# Design review of a minibinder against HPr

The target is the phosphocarrier protein HPr, which relays phosphoryl groups in the bacterial phosphotransferase system.

Target sequence: MDRSFKEFSKDVVIVNELGLHARSAARIAEIAGSAKSEVRIRKGEEEVDAKSIIDMLTLGCAKNSTITIKIGDYDSDINILNRIVELVESGFGE

The site is mostly helical. On one side, target I53, I54 and L57 form a hydrophobic patch next to the loop residues K51 and S52. On the other, H21 leads into a helix bearing A22, R23, A26 and E30.

Starting binder, 65 residues: PSELARKVMRAFGLSQREAEQAVAKFGIGFRELFAKEESPGGERDYRELKAQLRRAIPPHLKALQ

In silico complex, binder last:
Amino acid sequence: MDRSFKEFSKDVVIVNELGLHARSAARIAEIAGSAKSEVRIRKGEEEVDAKSIIDMLTLGCAKNSTITIKIGDYDSDINILNRIVELVESGFGE
Amino acid sequence: PSELARKVMRAFGLSQREAEQAVAKFGIGFRELFAKEESPGGERDYRELKAQLRRAIPPHLKALQ
Repeated sequence: MDRSFKEFSKDVVIVNELGLHARSAARIAEIAGSAKSEVRIRKGEEEVDAKSIIDMLTLGCAKNSTITIKIGDYDSDINILNRIVELVESGFGE
Repeated sequence: PSELARKVMRAFGLSQREAEQAVAKFGIGFRELFAKEESPGGERDYRELKAQLRRAIPPHLKALQ
């Protein structure tokens, strides 16, 4: 039996050689900045605001890192979550 | 002061003490920002990083009072 629930987070793997650096972090922050709720990014036990380029740089997400992207409100921001996941999956177009 | 702190003093109009305190917290962001000065690159790519650093510095300095 399928459980019906709203998905607030997705896991994704960093695939580009440079990982999260100033340019790729800025692209995430731009998308996250249009969100109505908070957007968080987690690596391991560290979780930071995805609207903050500085915080994402401190996270240190290299190629092959698995990260989790989370939103605070599904109805407002599921499209934002999906856009960020697609950006990461594409390797930030790098 | 360190070379990074001197760059921060100039770019952000901070005293030596303020720049050193900012570098201690945000050094990775400052290093990324100033790396563009050594290579050709789109100034656009770093504009938001600089703006975020500019917004983050004053509350950090205040919290150290």

From binder helix 2, F26 rests on target I54, I28 on L57, and E32 on A22 and L57. From helix 3, D45 meets target R23, Y46 meets A22, E48 and L49 meet I53, and L53 meets I54. Binder Q52 hydrogen bonds to the target backbone at K51 and I53.

All structures here are predictions, and binding outcomes are computed from their interfaces rather than measured. Each mutant carries replacements in the binder and is compared with the parent sequence, the best design up to that point.

## E32L

E32L is predicted to be severely damaging. The glutamate lies against target A22 and L57, whereas the leucine mutant has no reliable bound arrangement. Despite those nonpolar neighbors, the position seems to need the carboxylate, and E32 stays.

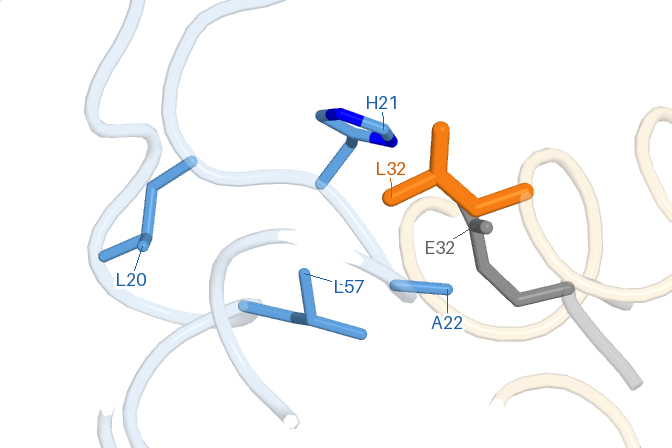
E32L beside target L20, H21, A22 and L57, with the old side chain gray, the new one orange and target residues blue. Here and below, any dashes link polar atoms that lie close in one sampled model; the discussion ignores those that don't recur across predictions.

## S39D

S39D is expected to help greatly. The loop serine has no consistent partner, but aspartate forms a salt bridge with target R23, plausibly anchoring the loop. The binder's G41 backbone also gains a hydrogen bond to R23, its R44 pairs with target E30, and its E32 reaches H21. D39 is carried forward.

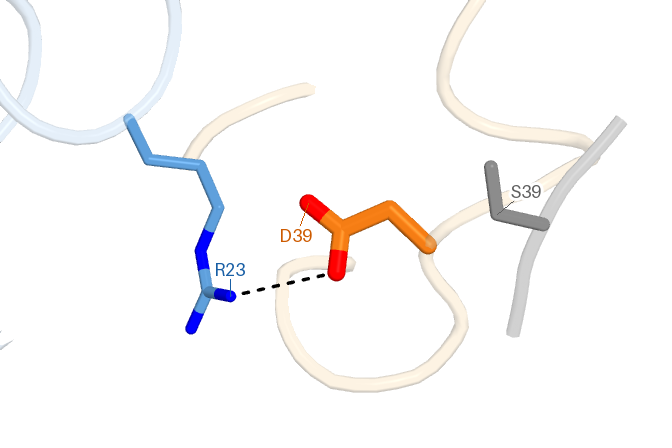
S39D and target R23, with the old binder laid onto the new pose.

## G29A

Predicted binding is much improved by G29A. Glycine only grazes target L57, while alanine sits against I54. The methyl probably fills a small space and steadies helix 2. Binder F26 gains contact with I54 and L49 with L57, although the polar links from binder G41 and D45 to R23, and from R44 to E30, are lost. A29 joins the parent sequence.

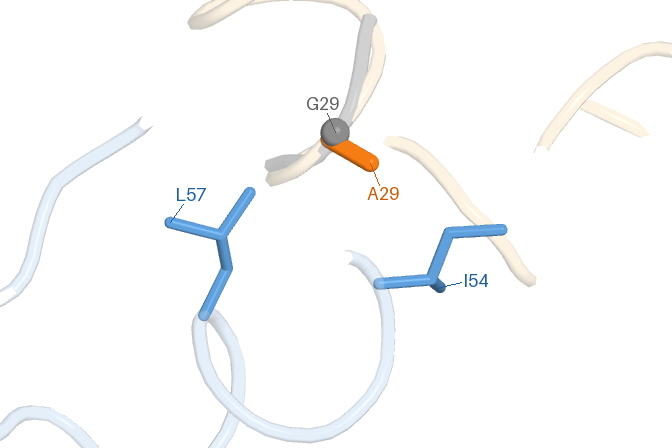
G29A with target I54 and L57.

## D45A

D45A is predicted to be tolerated, with no clear gain. Aspartate in helix 3 touches target R23 and A26, and alanine keeps only R23. The acid forms no salt bridge in this parent sequence, which may be why removing it costs little. D45 is retained.

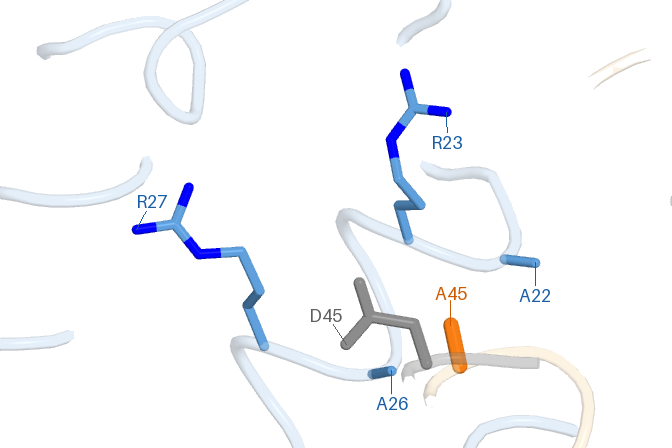
D45A near target A22, R23, A26 and R27.

## A29R and L49M

Together, A29R and L49M are computed to be highly unfavorable. Binder A29 fits against target I54 and L49 against I53 and L57, but the mutant cannot be placed with confidence. Crowding by arginine is plausible, though its effect cannot be separated from the methionine's. Neither is kept.

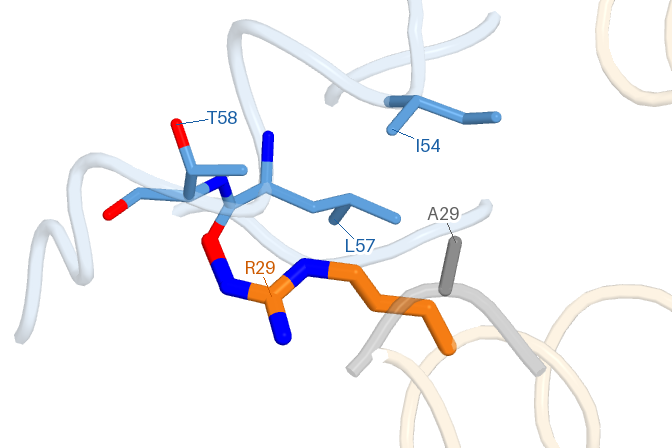
A29R with target I54, L57 and T58.

## Y46D and L53F

Combining Y46D with L53F is expected to hurt badly. In the parent sequence, Y46 covers target A22 and L53 meets I54; the mutant yields no dependable complex. Losing the tyrosine ring, adding bulk beside I54, or both could be responsible. The pair is dropped.

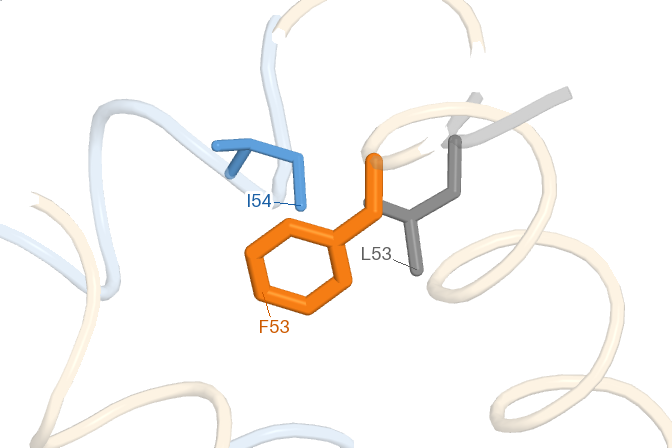
L53F beside target I54.

## F26V

With F26V, predicted binding is sharply reduced. The phenylalanine extends from helix 2 to target I54, and with valine the binder's placement becomes uncertain. Valine is probably too short to cover I54, and it also suits helices less well. F26 remains.

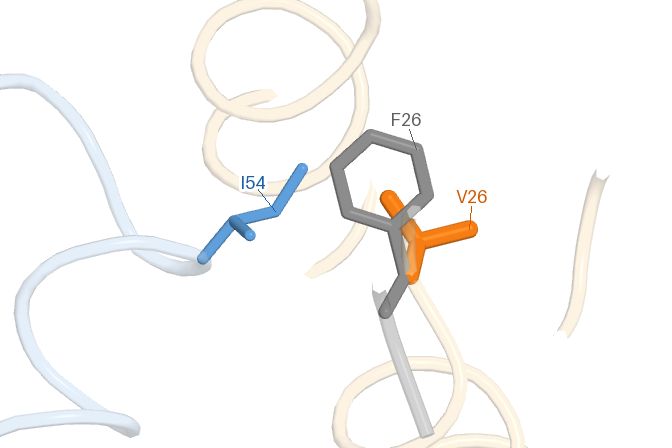
F26V and target I54, with the mutant laid onto the earlier design's pose.

## G41Y

G41Y is computed to be unfavorable and is set aside. The loop glycine brushes target R23, while tyrosine finds no lasting contact, even though binder D45 gains a salt bridge to R23. The loop may depend on backbone angles that glycine adopts more easily.

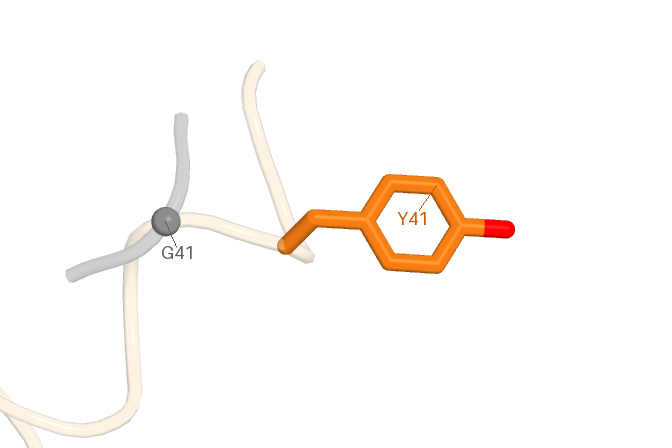
G41Y, with the old binder laid onto the new pose and no target residue near enough to draw.

## E48I and L53Y

The mutant carrying E48I and L53Y is predicted to be very damaging to binding. Binder E48 and L53 lie on target I53 and I54 respectively, and no convincing pose survives their replacement. An aromatic residue may be too large at binder position 53, as with L53F, but neither is tested alone. The parent sequence stands.

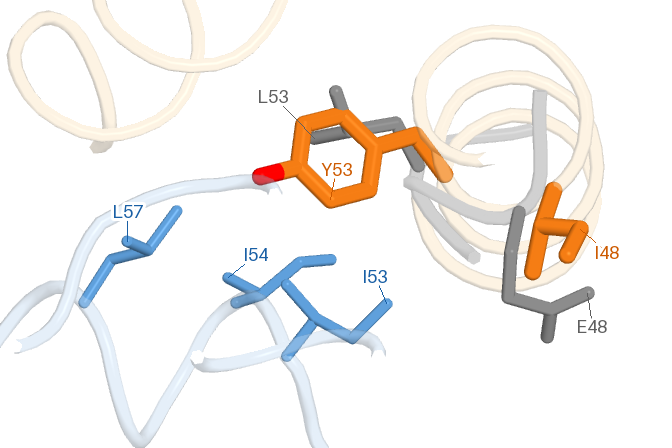
L53Y and E48I with target I53, I54 and L57, the mutant laid onto the earlier design's pose.

## D45L

D45L is expected to hurt substantially and is not adopted. Leucine touches target R23 and A26 just as aspartate does, and binder R44 regains its salt bridge to E30, so the contacts do not explain the loss. Since alanine is tolerated, bulk is a likelier cause than the missing charge.

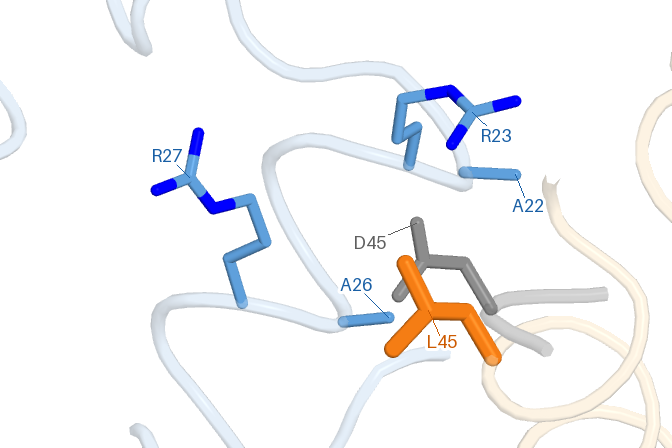
D45L among target A22, R23, A26 and R27.

## E32R

Predicted binding is greatly reduced by E32R. The glutamate now nestles against target H21, A22 and L57 and hydrogen bonds to the A22 backbone, whereas arginine leaves the complex poorly defined. Neither an arginine nor a leucine side chain can accept that bond, which could explain both results. E32 is kept.

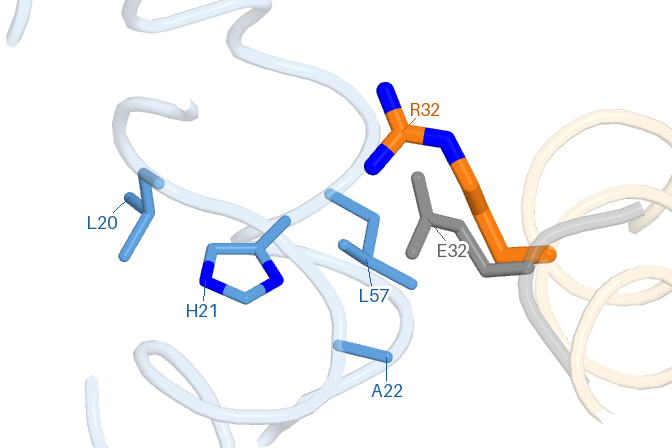
E32R beside target L20, H21, A22 and L57.

## E48M

E48M is predicted to be advantageous. Methionine preserves the contact with target I53 and adds one with E30, probably helped by the removal of a negative charge near that acid. The binder's G41 hydrogen bond and D45 salt bridge to R23 return, as does its R44 pairing with E30. M48 enters the parent sequence.

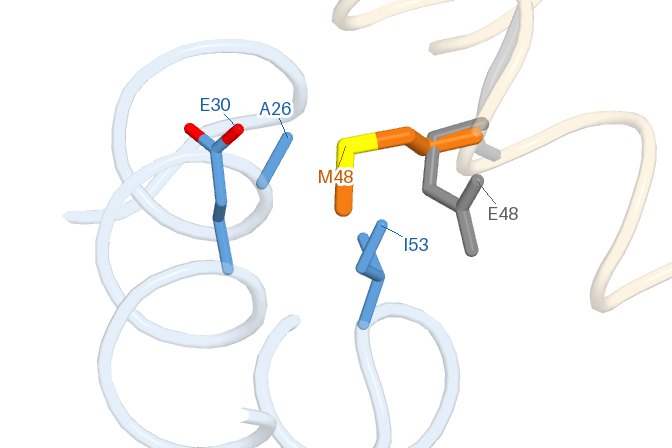
E48M with target A26, E30 and I53.

## K36A

K36A is expected to hurt. The helix 2 lysine has no stable target contact, and alanine only skims A22. The cost may be indirect, since binder D39 loses its packing against R23, and Y46 its contacts with A22 and R23. This mutant is not carried forward.

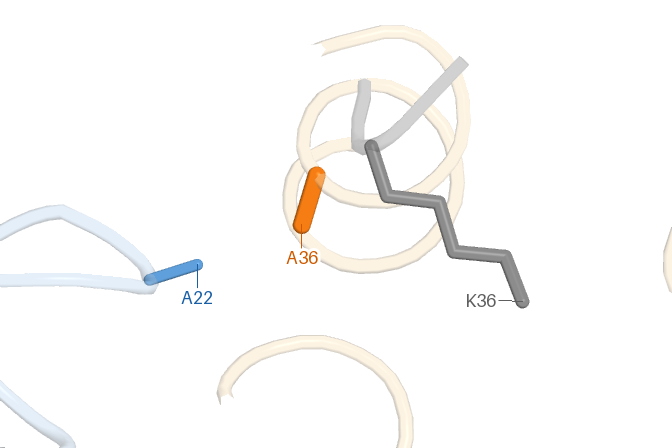
K36A near target A22.

## K36A and D45A

Paired, K36A and D45A are computed to be favorable. Binder A36 again just skims target A22. At position 45, alanine gives up the R23 salt bridge and the A26 contact, and sits against A22 and R23. Also lost are the packing of binder D39 on R23 and Y46 on A22, and the G41 hydrogen bond.

These contacts do not readily explain the gain. K36A alone is unfavorable and D45A is neutral in an earlier parent sequence, so the effect appears to depend on context. Both replacements are adopted.

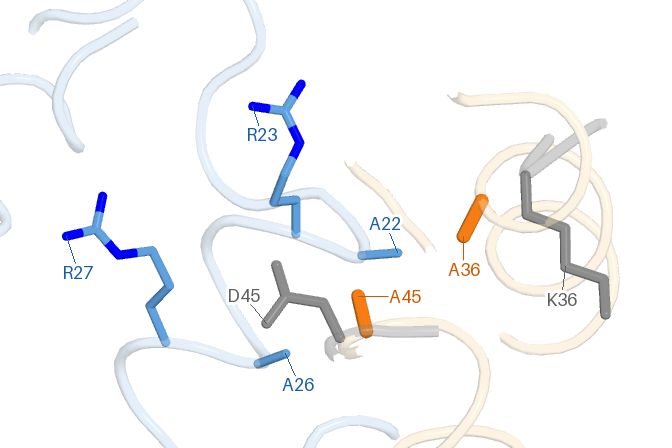
D45A and K36A with target A22, R23, A26 and R27.

## Q52E

Predicted binding is essentially unchanged by Q52E. Glutamine hydrogen bonds to the backbone of target K51 and I53, while glutamate bonds to S52 and the backbone of I53 and I54. Packing is preserved, and one polar network apparently substitutes for the other. Q52 stays.

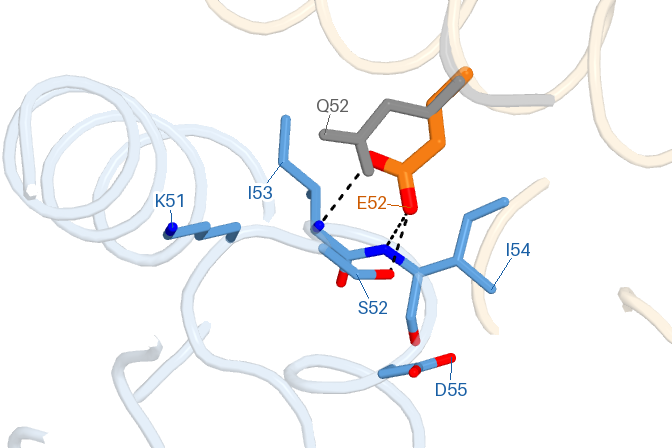
Q52E beside target K51, S52, I53, I54 and D55.

## Q52M

Q52M is computed to be strongly unfavorable and is discarded. Methionine is close to glutamine in size but cannot reproduce its hydrogen bonds to target K51 and I53, and no trustworthy pose emerges. Given that glutamate is tolerated, the polar tip is probably what matters.

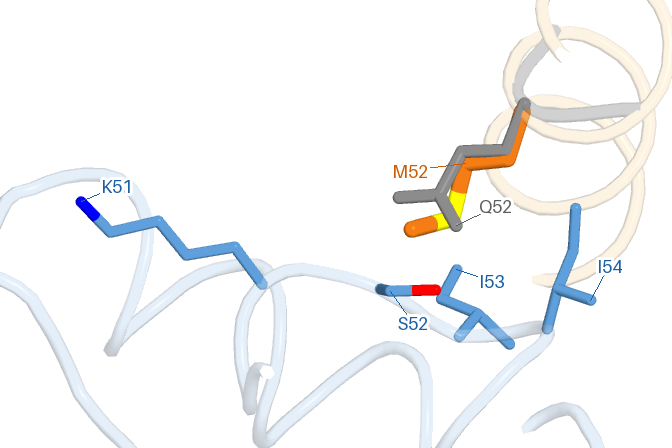
Q52M with target K51, S52, I53 and I54, the mutant laid onto the earlier design's pose.

## The resulting design

The best design carries G29A, K36A, S39D, D45A and E48M. Its interface is confidently modelled, and its predicted binding is greatly improved over the start.

Final sequence: PSELARKVMRAFGLSQREAEQAVAKFGIAFRELFAAEEDPGGERAYRMLKAQLRRAIPPHLKALQ

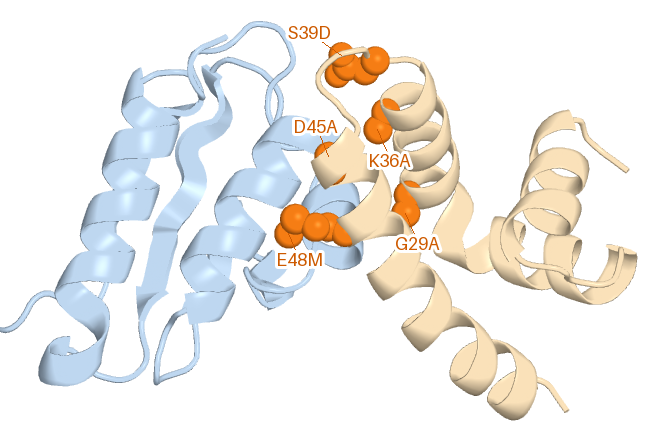
The whole final complex, with the target pale blue, the binder pale orange and side chains that differ from the start as orange spheres.

## What HPr wants from a binder

The predictions favor close nonpolar cover of target I53, I54 and L57, supplied by binder F26, I28, A29, M48, L49 and L53. Position 26 prefers phenylalanine to valine, position 29 alanine to glycine, and position 48 methionine to an acid near target E30.

Around that patch, they favor specific polar partners: glutamate at binder position 32 for the target A22 backbone, aspartate at 39 for R23, and glutamine or glutamate at 52 for the backbone around I53. Binder R44 pairs with E30, though it is never varied. Glycine is preferred to tyrosine at 41, and alanine at 36 is favored only alongside alanine at 45.

The predictions argue against leucine or arginine at 32, leucine at 45 and methionine at 52. Arginine at 29 and aromatic residues at 53 also look risky, though that evidence comes only from double replacements.